Client: My target is thioredoxin, with this sequence: MAKVTLIHASWCTACPAARRFWKDLKSEYDFEYEEIDVETPEGQALIDKYGIVGVPTTIIDGEVAFTGLPKKADAISRIS

The starting nanobody is: QVQLQESGGGLVEAGGSLRLSCLGSGLDFKLLLAGWFRQAPGKEREFVASIIIRGGLTNYADSVKGRFTISRDNAKNTVYLQMSSLKPEDTAVYYCAGQGRYSGVVWGQGTQVTVSS

Modelled complex:
Amino acid sequence: MAKVTLIHASWCTACPAARRFWKDLKSEYDFEYEEIDVETPEGQALIDKYGIVGVPTTIIDGEVAFTGLPKKADAISRIS
Amino acid sequence: QVQLQESGGGLVEAGGSLRLSCLGSGLDFKLLLAGWFRQAPGKEREFVASIIIRGGLTNYADSVKGRFTISRDNAKNTVYLQMSSLKPEDTAVYYCAGQGRYSGVVWGQGTQVTVSS
């Protein structure tokens, strides 16, 4: 079972669409999902660990998988 | 159109210091998240440091902690990398990357840093 972590920020105008995208996909597919605000201690730890310079960023199973809004087919491929 | 432009690279002796600058320009392009990356010949690009502009929160790669400092000047839409105690292993092309409210990630064209022994 894939684990999907979406890193986002409140100032990020593209982030609401990415949050909606993954929540919708969660209703169709079985994966673990969490959202982490970049400005929290958890978000800072992820920036440090993965060298993140942009939001939204999607980490799947310990690797940066997407920057920005993913294409649905690509996201399904990565969680399957 | 939005751009990032690095400057401040050059040749420096080991143990020396150098300050890189990254200027953001373009309509409605104020940096909110920025970082530095580097790429040595024959190696993959690696993360060096980042800053969340609004809160001033910084992150560093282990290889540069204690030697490099990232900072910003929001009035100038500019991010800096102060490099100290430079080693030959720091030799690379240094790239700035960053993001504003309405943009995706933008990359600069790079600036060469060469550390001689």
């Amino acid at each position: 079972m894939a684990k999907v972590t979406l890193i986002h920020a409140s100032w990020c105008t593209a982030c609401p669409a990415a949050r909606r995208f993954w929540k919708d996909l969660k209703s169709e597919y079985d994966f673990e999902y969490e959202e982490i605000d970049v400005e929290t201690p958890e978000g800072q730890a992820l920036i440090d660990k993965y060298g993140i310079v942009g939001v939204p960023t999607t980490i799947i199973d310990g690797e940066v998988a997407f920057t920005g809004l993913p294409k649905k087919a690509d996201a399904i491929s990565r969680i399957s | 159109q939005v751009q990032l432009q690095e400057s401040g690279g050059g040749l420096v002796e080991a143990g020396g210091s150098l300050r890189l600058s990254c200027l953001g320009s373009g309509l409605d392009f104020k940096l909110l998240l920025a970082g530095w990356f580097r790429q040595a010949p024959g190696k993959e690009r690696e993360f060096v440091a980042s800053i969340i502009i609004r809160g001033g929160l910084t992150n560093y790669a282990d290889s540069v902690k204690g030697r490099f400092t990232i900072s910003r000047d929001n009035a100038k839409n500019t991010v800096y990398l102060q490099m100290s105690s430079l080693k030959p292993e720091d030799t690379a092309v240094y790239y700035c990357a960053g993001q504003g409210r309405y943009s995706g990630v933008v990359w600069g064209q790079g600036t060469q840093v060469t550390v001689s022994s």

How does it sit on the target?

Consultant: Every structure and outcome here is computed, and none rests on a binding measurement. Numbering is sequential along each chain, with no antibody scheme.

In the binder's CDR1, L32 and L33 lie against target W11. Binder L33, F37, A97 and V105 gather around target V53, and framework F47 meets target G51. In CDR2, I52, L57 and N59 cover target V38, E39, Q44 and I47, with R54 alongside. In CDR3, Q99 hydrogen-bonds to the backbone of target V55, while R101 and Y102 meet target T13.

Client: What's the verdict on R54Y?

Consultant: Unfavourable, with weaker predicted binding. The arginine forms a hydrogen bond with target S10 and a salt bridge with target E39. Tyrosine lacks the charge for that bridge, a plausible cause, though the variant has no reliable pose to inspect.

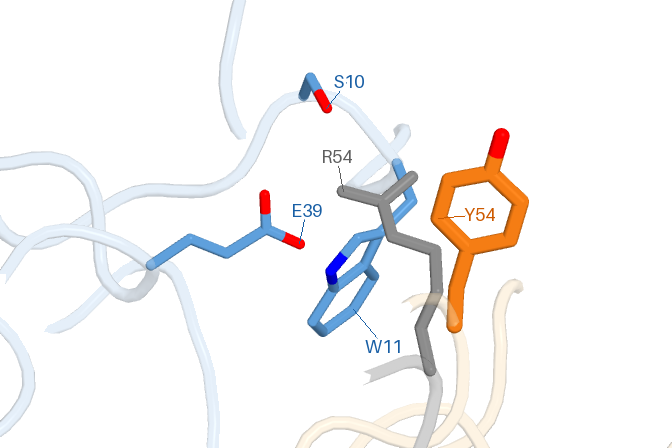
R54Y near target S10, W11 and E39, with the old side chain gray, the new one orange and target residues blue. Each close-up shows one of several predicted models, with close polar atoms joined by dashes; the discussion ignores those that don't recur across predictions.

Client: How would you categorise N59L?

Consultant: Affinity-reducing, by prediction. The asparagine hydrogen-bonds to target Q44 and rests against target I47, both in a helix. Leucine cannot make that bond, but its placement is too uncertain to establish a cause. The starting design remains the current lead.

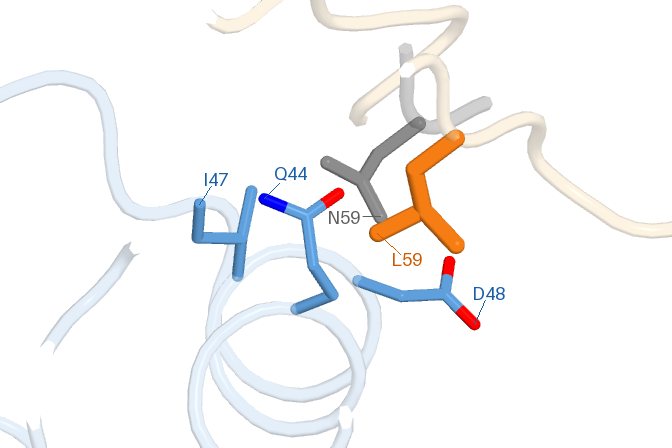
N59L beside target Q44, I47 and D48.

Client: Does N59V strengthen or weaken the complex?

Consultant: It strengthens the modelled complex and becomes the current lead. Valine gives up the hydrogen bond and sits against target I47 and D48. Binder F47 also gains contact with target I47, and binder V105 with target G54. Since leucine fares worse, the benefit probably lies in valine's compact shape as well as its nonpolar character.

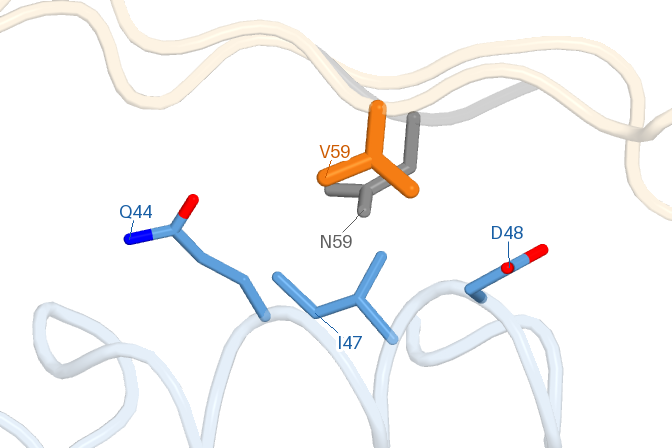
N59V beside target Q44, I47 and D48.

Client: Is L33V+R101Y an improvement or a regression over the current lead?

Consultant: A predicted regression. The shorter V33 keeps target W11 and V53 but loses G54. Y101 retains the backbone hydrogen bond to target T13 without arginine's packing against W11 and T13. Binder Q99 also loses packing against target W11 and V55. The interface looks thinner, but either mutation could be responsible.

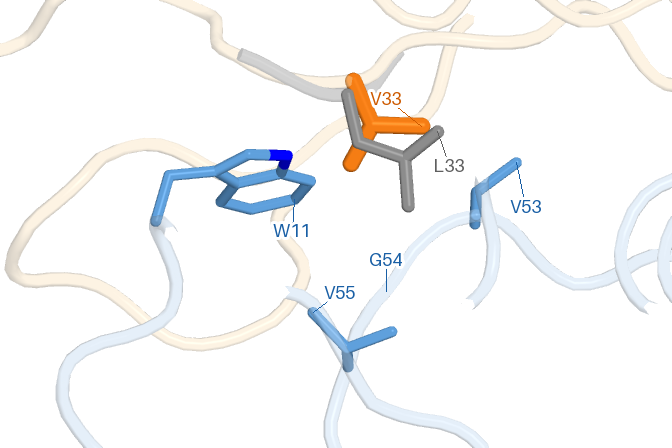
L33V with target W11, V53, G54 and V55.

Client: Rate R101H: helps, hurts, or neutral?

Consultant: Neutral in the predictions, so R101 stays. Histidine keeps the backbone hydrogen bond to target T13 and the contact with target W11. It adds a hydrogen bond to the W11 backbone but loses packing on T13, and binder A97 and V105 each lose a contact. These changes may cancel out.

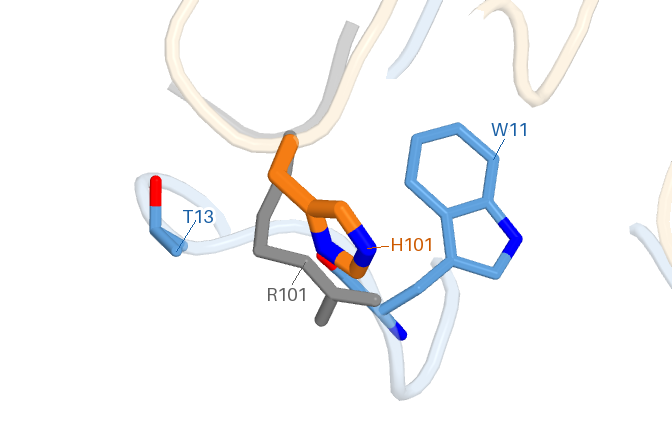
R101H next to target W11 and T13.

Client: I was wondering whether L32I makes this a weaker binder.

Consultant: Not weaker, just about equivalent as computed, and it isn't kept. Both isomers lean on target W11, apparently offering its ring a similar nonpolar surface.

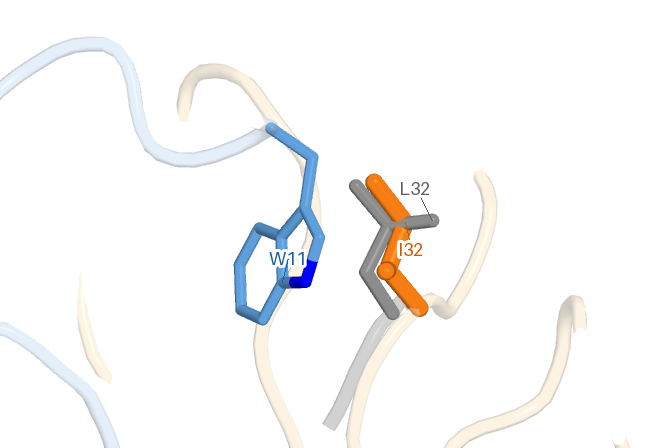
L32I next to target W11.

Client: What's the verdict on I52L+V59W?

Consultant: Unfavourable: binding is expected to weaken. Binder position 52 keeps target E39 but loses target I47. Tryptophan retains valine's contacts and adds target Q44, including a hydrogen bond to its backbone. Extra contact evidently doesn't guarantee a better fit, though the two mutations' effects can't be separated.

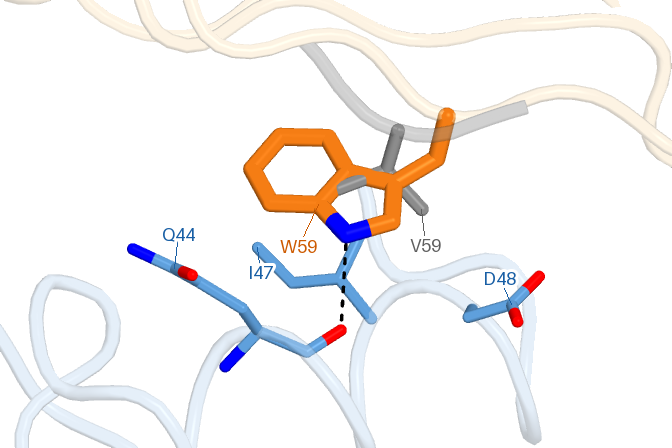
V59W beside target Q44, I47 and D48.

Client: Is A97V affinity-enhancing, affinity-reducing, or affinity-neutral?

Consultant: Affinity-neutral, as modelled. Either side chain at this CDR3 position touches target V53, and the added bulk finds no new partner. Alanine stays.

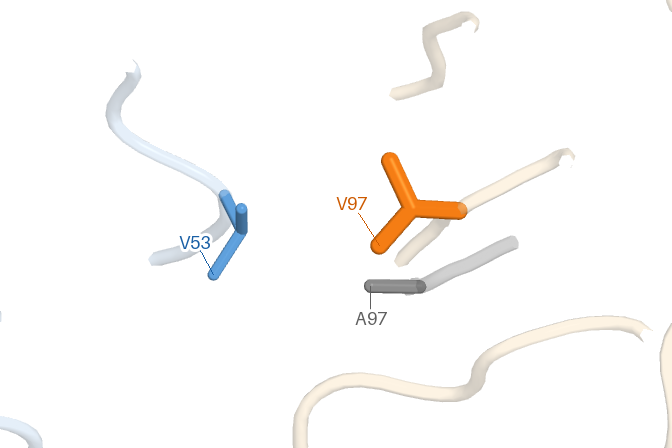
A97V next to target V53.

Client: Does L57P+V59L strengthen or weaken the complex?

Consultant: It is predicted to weaken it. L57 rests against target Q44, which proline only grazes. L59 reaches target Q44 as well as I47 and D48. Proline may constrain CDR2 awkwardly, and leucine at 59 has already fared poorly alone, so both are suspects.

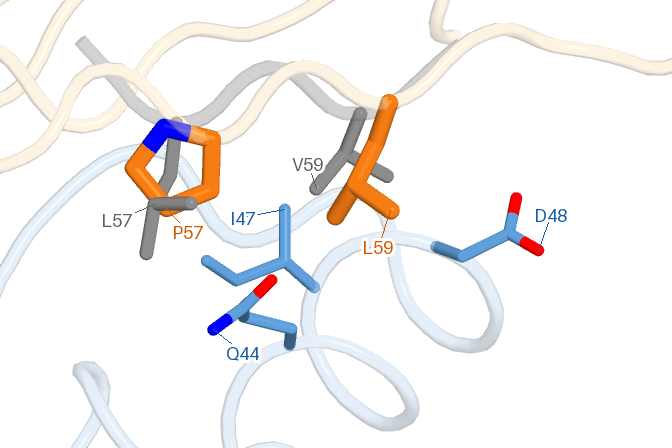
L57P+V59L with target Q44, I47 and D48.

Client: In terms of binding, is L33M an improvement or a regression?

Consultant: A predicted improvement, and it joins N59V in the current lead. Leucine contacts target W11, V53 and G54, whereas methionine contacts target W11, I47, I52 and V53. Its longer, flexible chain seems to reach nonpolar surface that leucine misses.

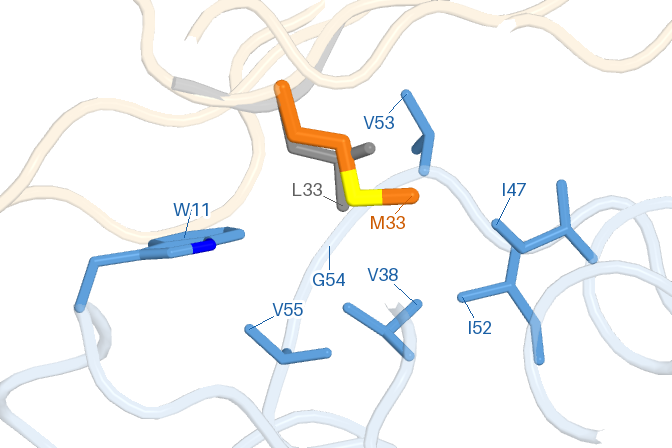
L33M among target W11, I47, I52, V53 and G54.

Client: Does R101E help, hurt, or do neither?

Consultant: It helps predicted binding and is carried forward. Like arginine, glutamate lies against target T13 and hydrogen-bonds to it through its own backbone. The charge reversal may matter, but the contacts don't explain the gain.

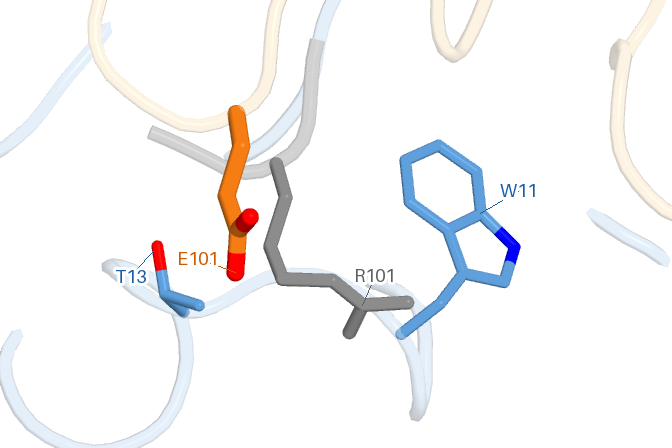
R101E next to target W11 and T13.

Client: Could you tell me whether Q99R makes it a weaker binder?

Consultant: Yes, far weaker by prediction. Arginine preserves glutamine's contact with target G54 and its hydrogen bond to the target V55 backbone. However, binder M33 loses target W11, and binder E101 loses its backbone bond to target T13. The larger, charged side chain may unsettle its neighbours.

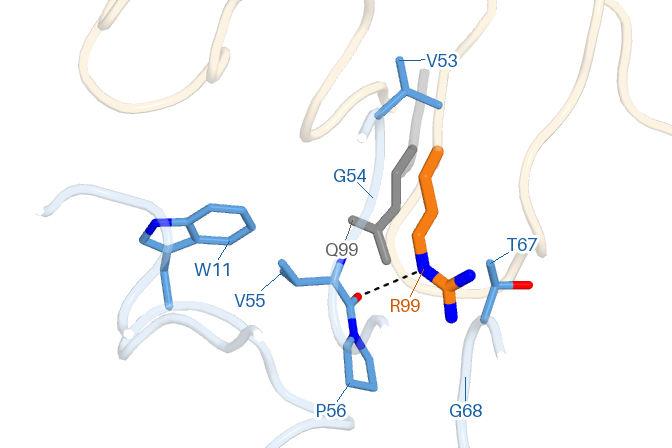
Q99R among target W11, V53, G54 and V55.

Client: What's the verdict on L57Y+Y102L?

Consultant: Strongly unfavourable, with much weaker computed binding. Y57 keeps target Q44 but loses leucine's contact with target E39. Y102 has no consistent partner in the current lead, and L102 only brushes target T13. Binder F47 also loses target D48, and binder I52 loses target W11. The drop can't be assigned to either mutation alone.

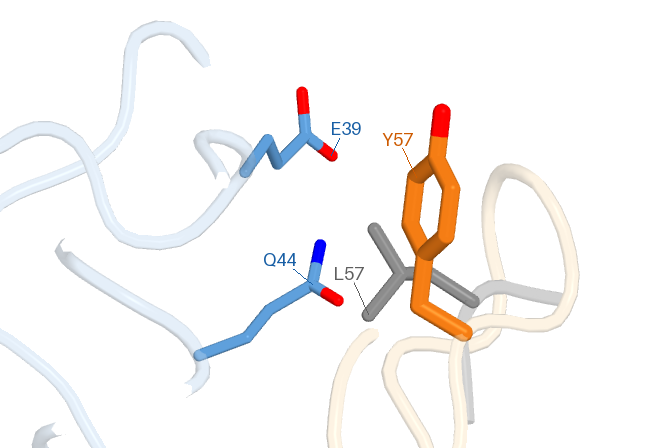
L57Y beside target E39 and Q44.

Client: How would you categorise M33L?

Consultant: Sharply affinity-reducing in the predictions, so methionine stays. Going back to leucine preserves contact with target W11 and G54 but gives up target I47, I52 and V53. That supports the idea that methionine's reach matters.

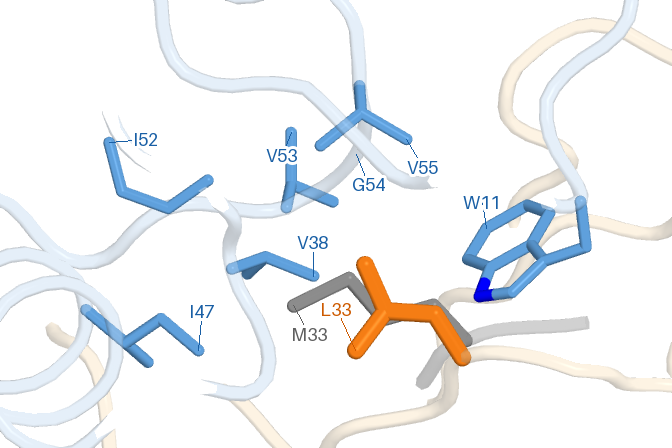
M33L among target W11, I47, I52, V53 and G54.

Client: Does A34Y strengthen or weaken the complex?

Consultant: It greatly weakens the modelled complex. This CDR1 alanine just skims target V53. Tyrosine makes no lasting target contact, and binder A97 loses its contact with V53. The large ring may disturb the nanobody's own packing.

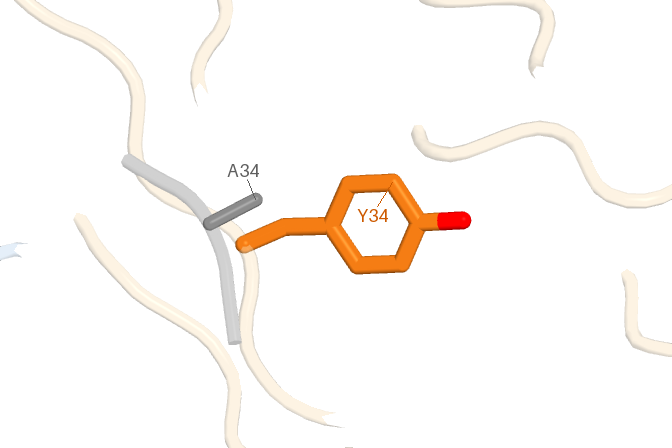
A34Y, with no target residue close enough to be drawn.

Client: Is L32A an improvement or a regression?

Consultant: A regression in expected binding. Alanine still touches target W11, but binder I52 and R54 no longer do. A larger side chain at 32 may help seat that ring against the rest of the binder.

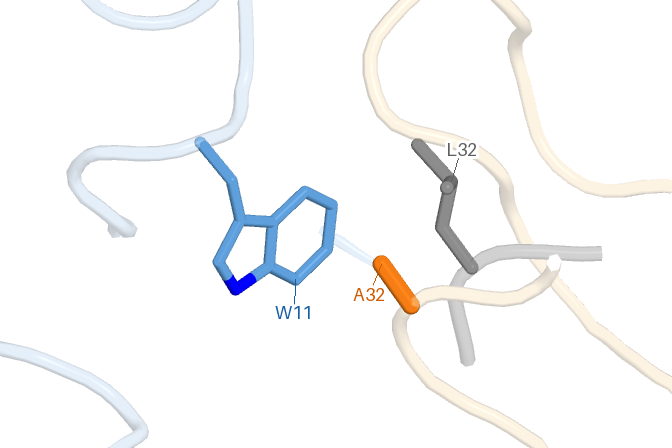
L32A next to target W11.

Client: Rate L32Q+S50A: helps, hurts, or neutral?

Consultant: It helps, by prediction, and both mutations are kept. Glutamine lies against target W11 as leucine does. In CDR2, serine at 50 grazes target I47, while alanine grazes target I47 and I52. Binder E101 now hydrogen-bonds to target T13 through its side chain instead of its backbone, and binder A97 loses target V53. These small shifts don't clearly explain the gain or show which mutation earns it.

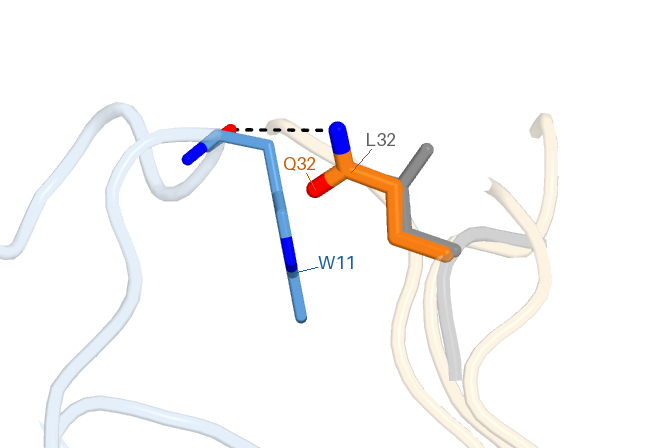
L32Q next to target W11.

Client: Which design is best overall?

Consultant: The one carrying L32Q+L33M+S50A+N59V+R101E: QVQLQESGGGLVEAGGSLRLSCLGSGLDFKLQMAGWFRQAPGKEREFVAAIIIRGGLTVYADSVKGRFTISRDNAKNTVYLQMSSLKPEDTAVYYCAGQGEYSGVVWGQGTQVTVSS

It is predicted to bind far better than the starting design, and its interface is modelled with confidence.

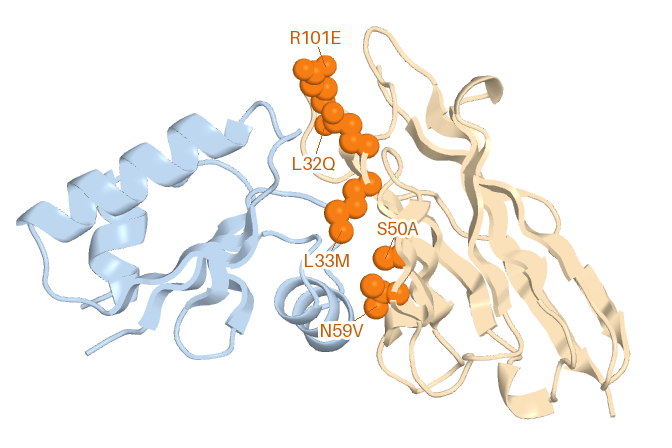
The whole final complex, with the target pale blue, the binder pale orange and side chains that differ from the start as orange spheres.

Client: So what does this target want from a binder?

Consultant: The predictions favour a well-fitted nonpolar centre. Methionine at binder 33 spans target W11, I47, I52, V53 and G54, supported by binder F37, F47 and V105. Compact valine at 59 suits the target helix bearing Q44, I47 and D48, with binder I52 and L57 covering target E39.

Around that centre, they favour glutamine at 99 for the target V55 backbone and glutamate at 101 beside target T13. Arginine at 54 is preferred to tyrosine, although in the final design it rests on target W11 without its original salt bridge. Position 32 seems to need a medium-sized side chain against that same tryptophan, with glutamine supported only in company with alanine at 50.

They argue against leucine at 33 or 59, alanine at 32, tyrosine at 34 and arginine at 99. Tryptophan at 59 and proline or tyrosine at 57 also merit caution, though each appears only in a paired variant.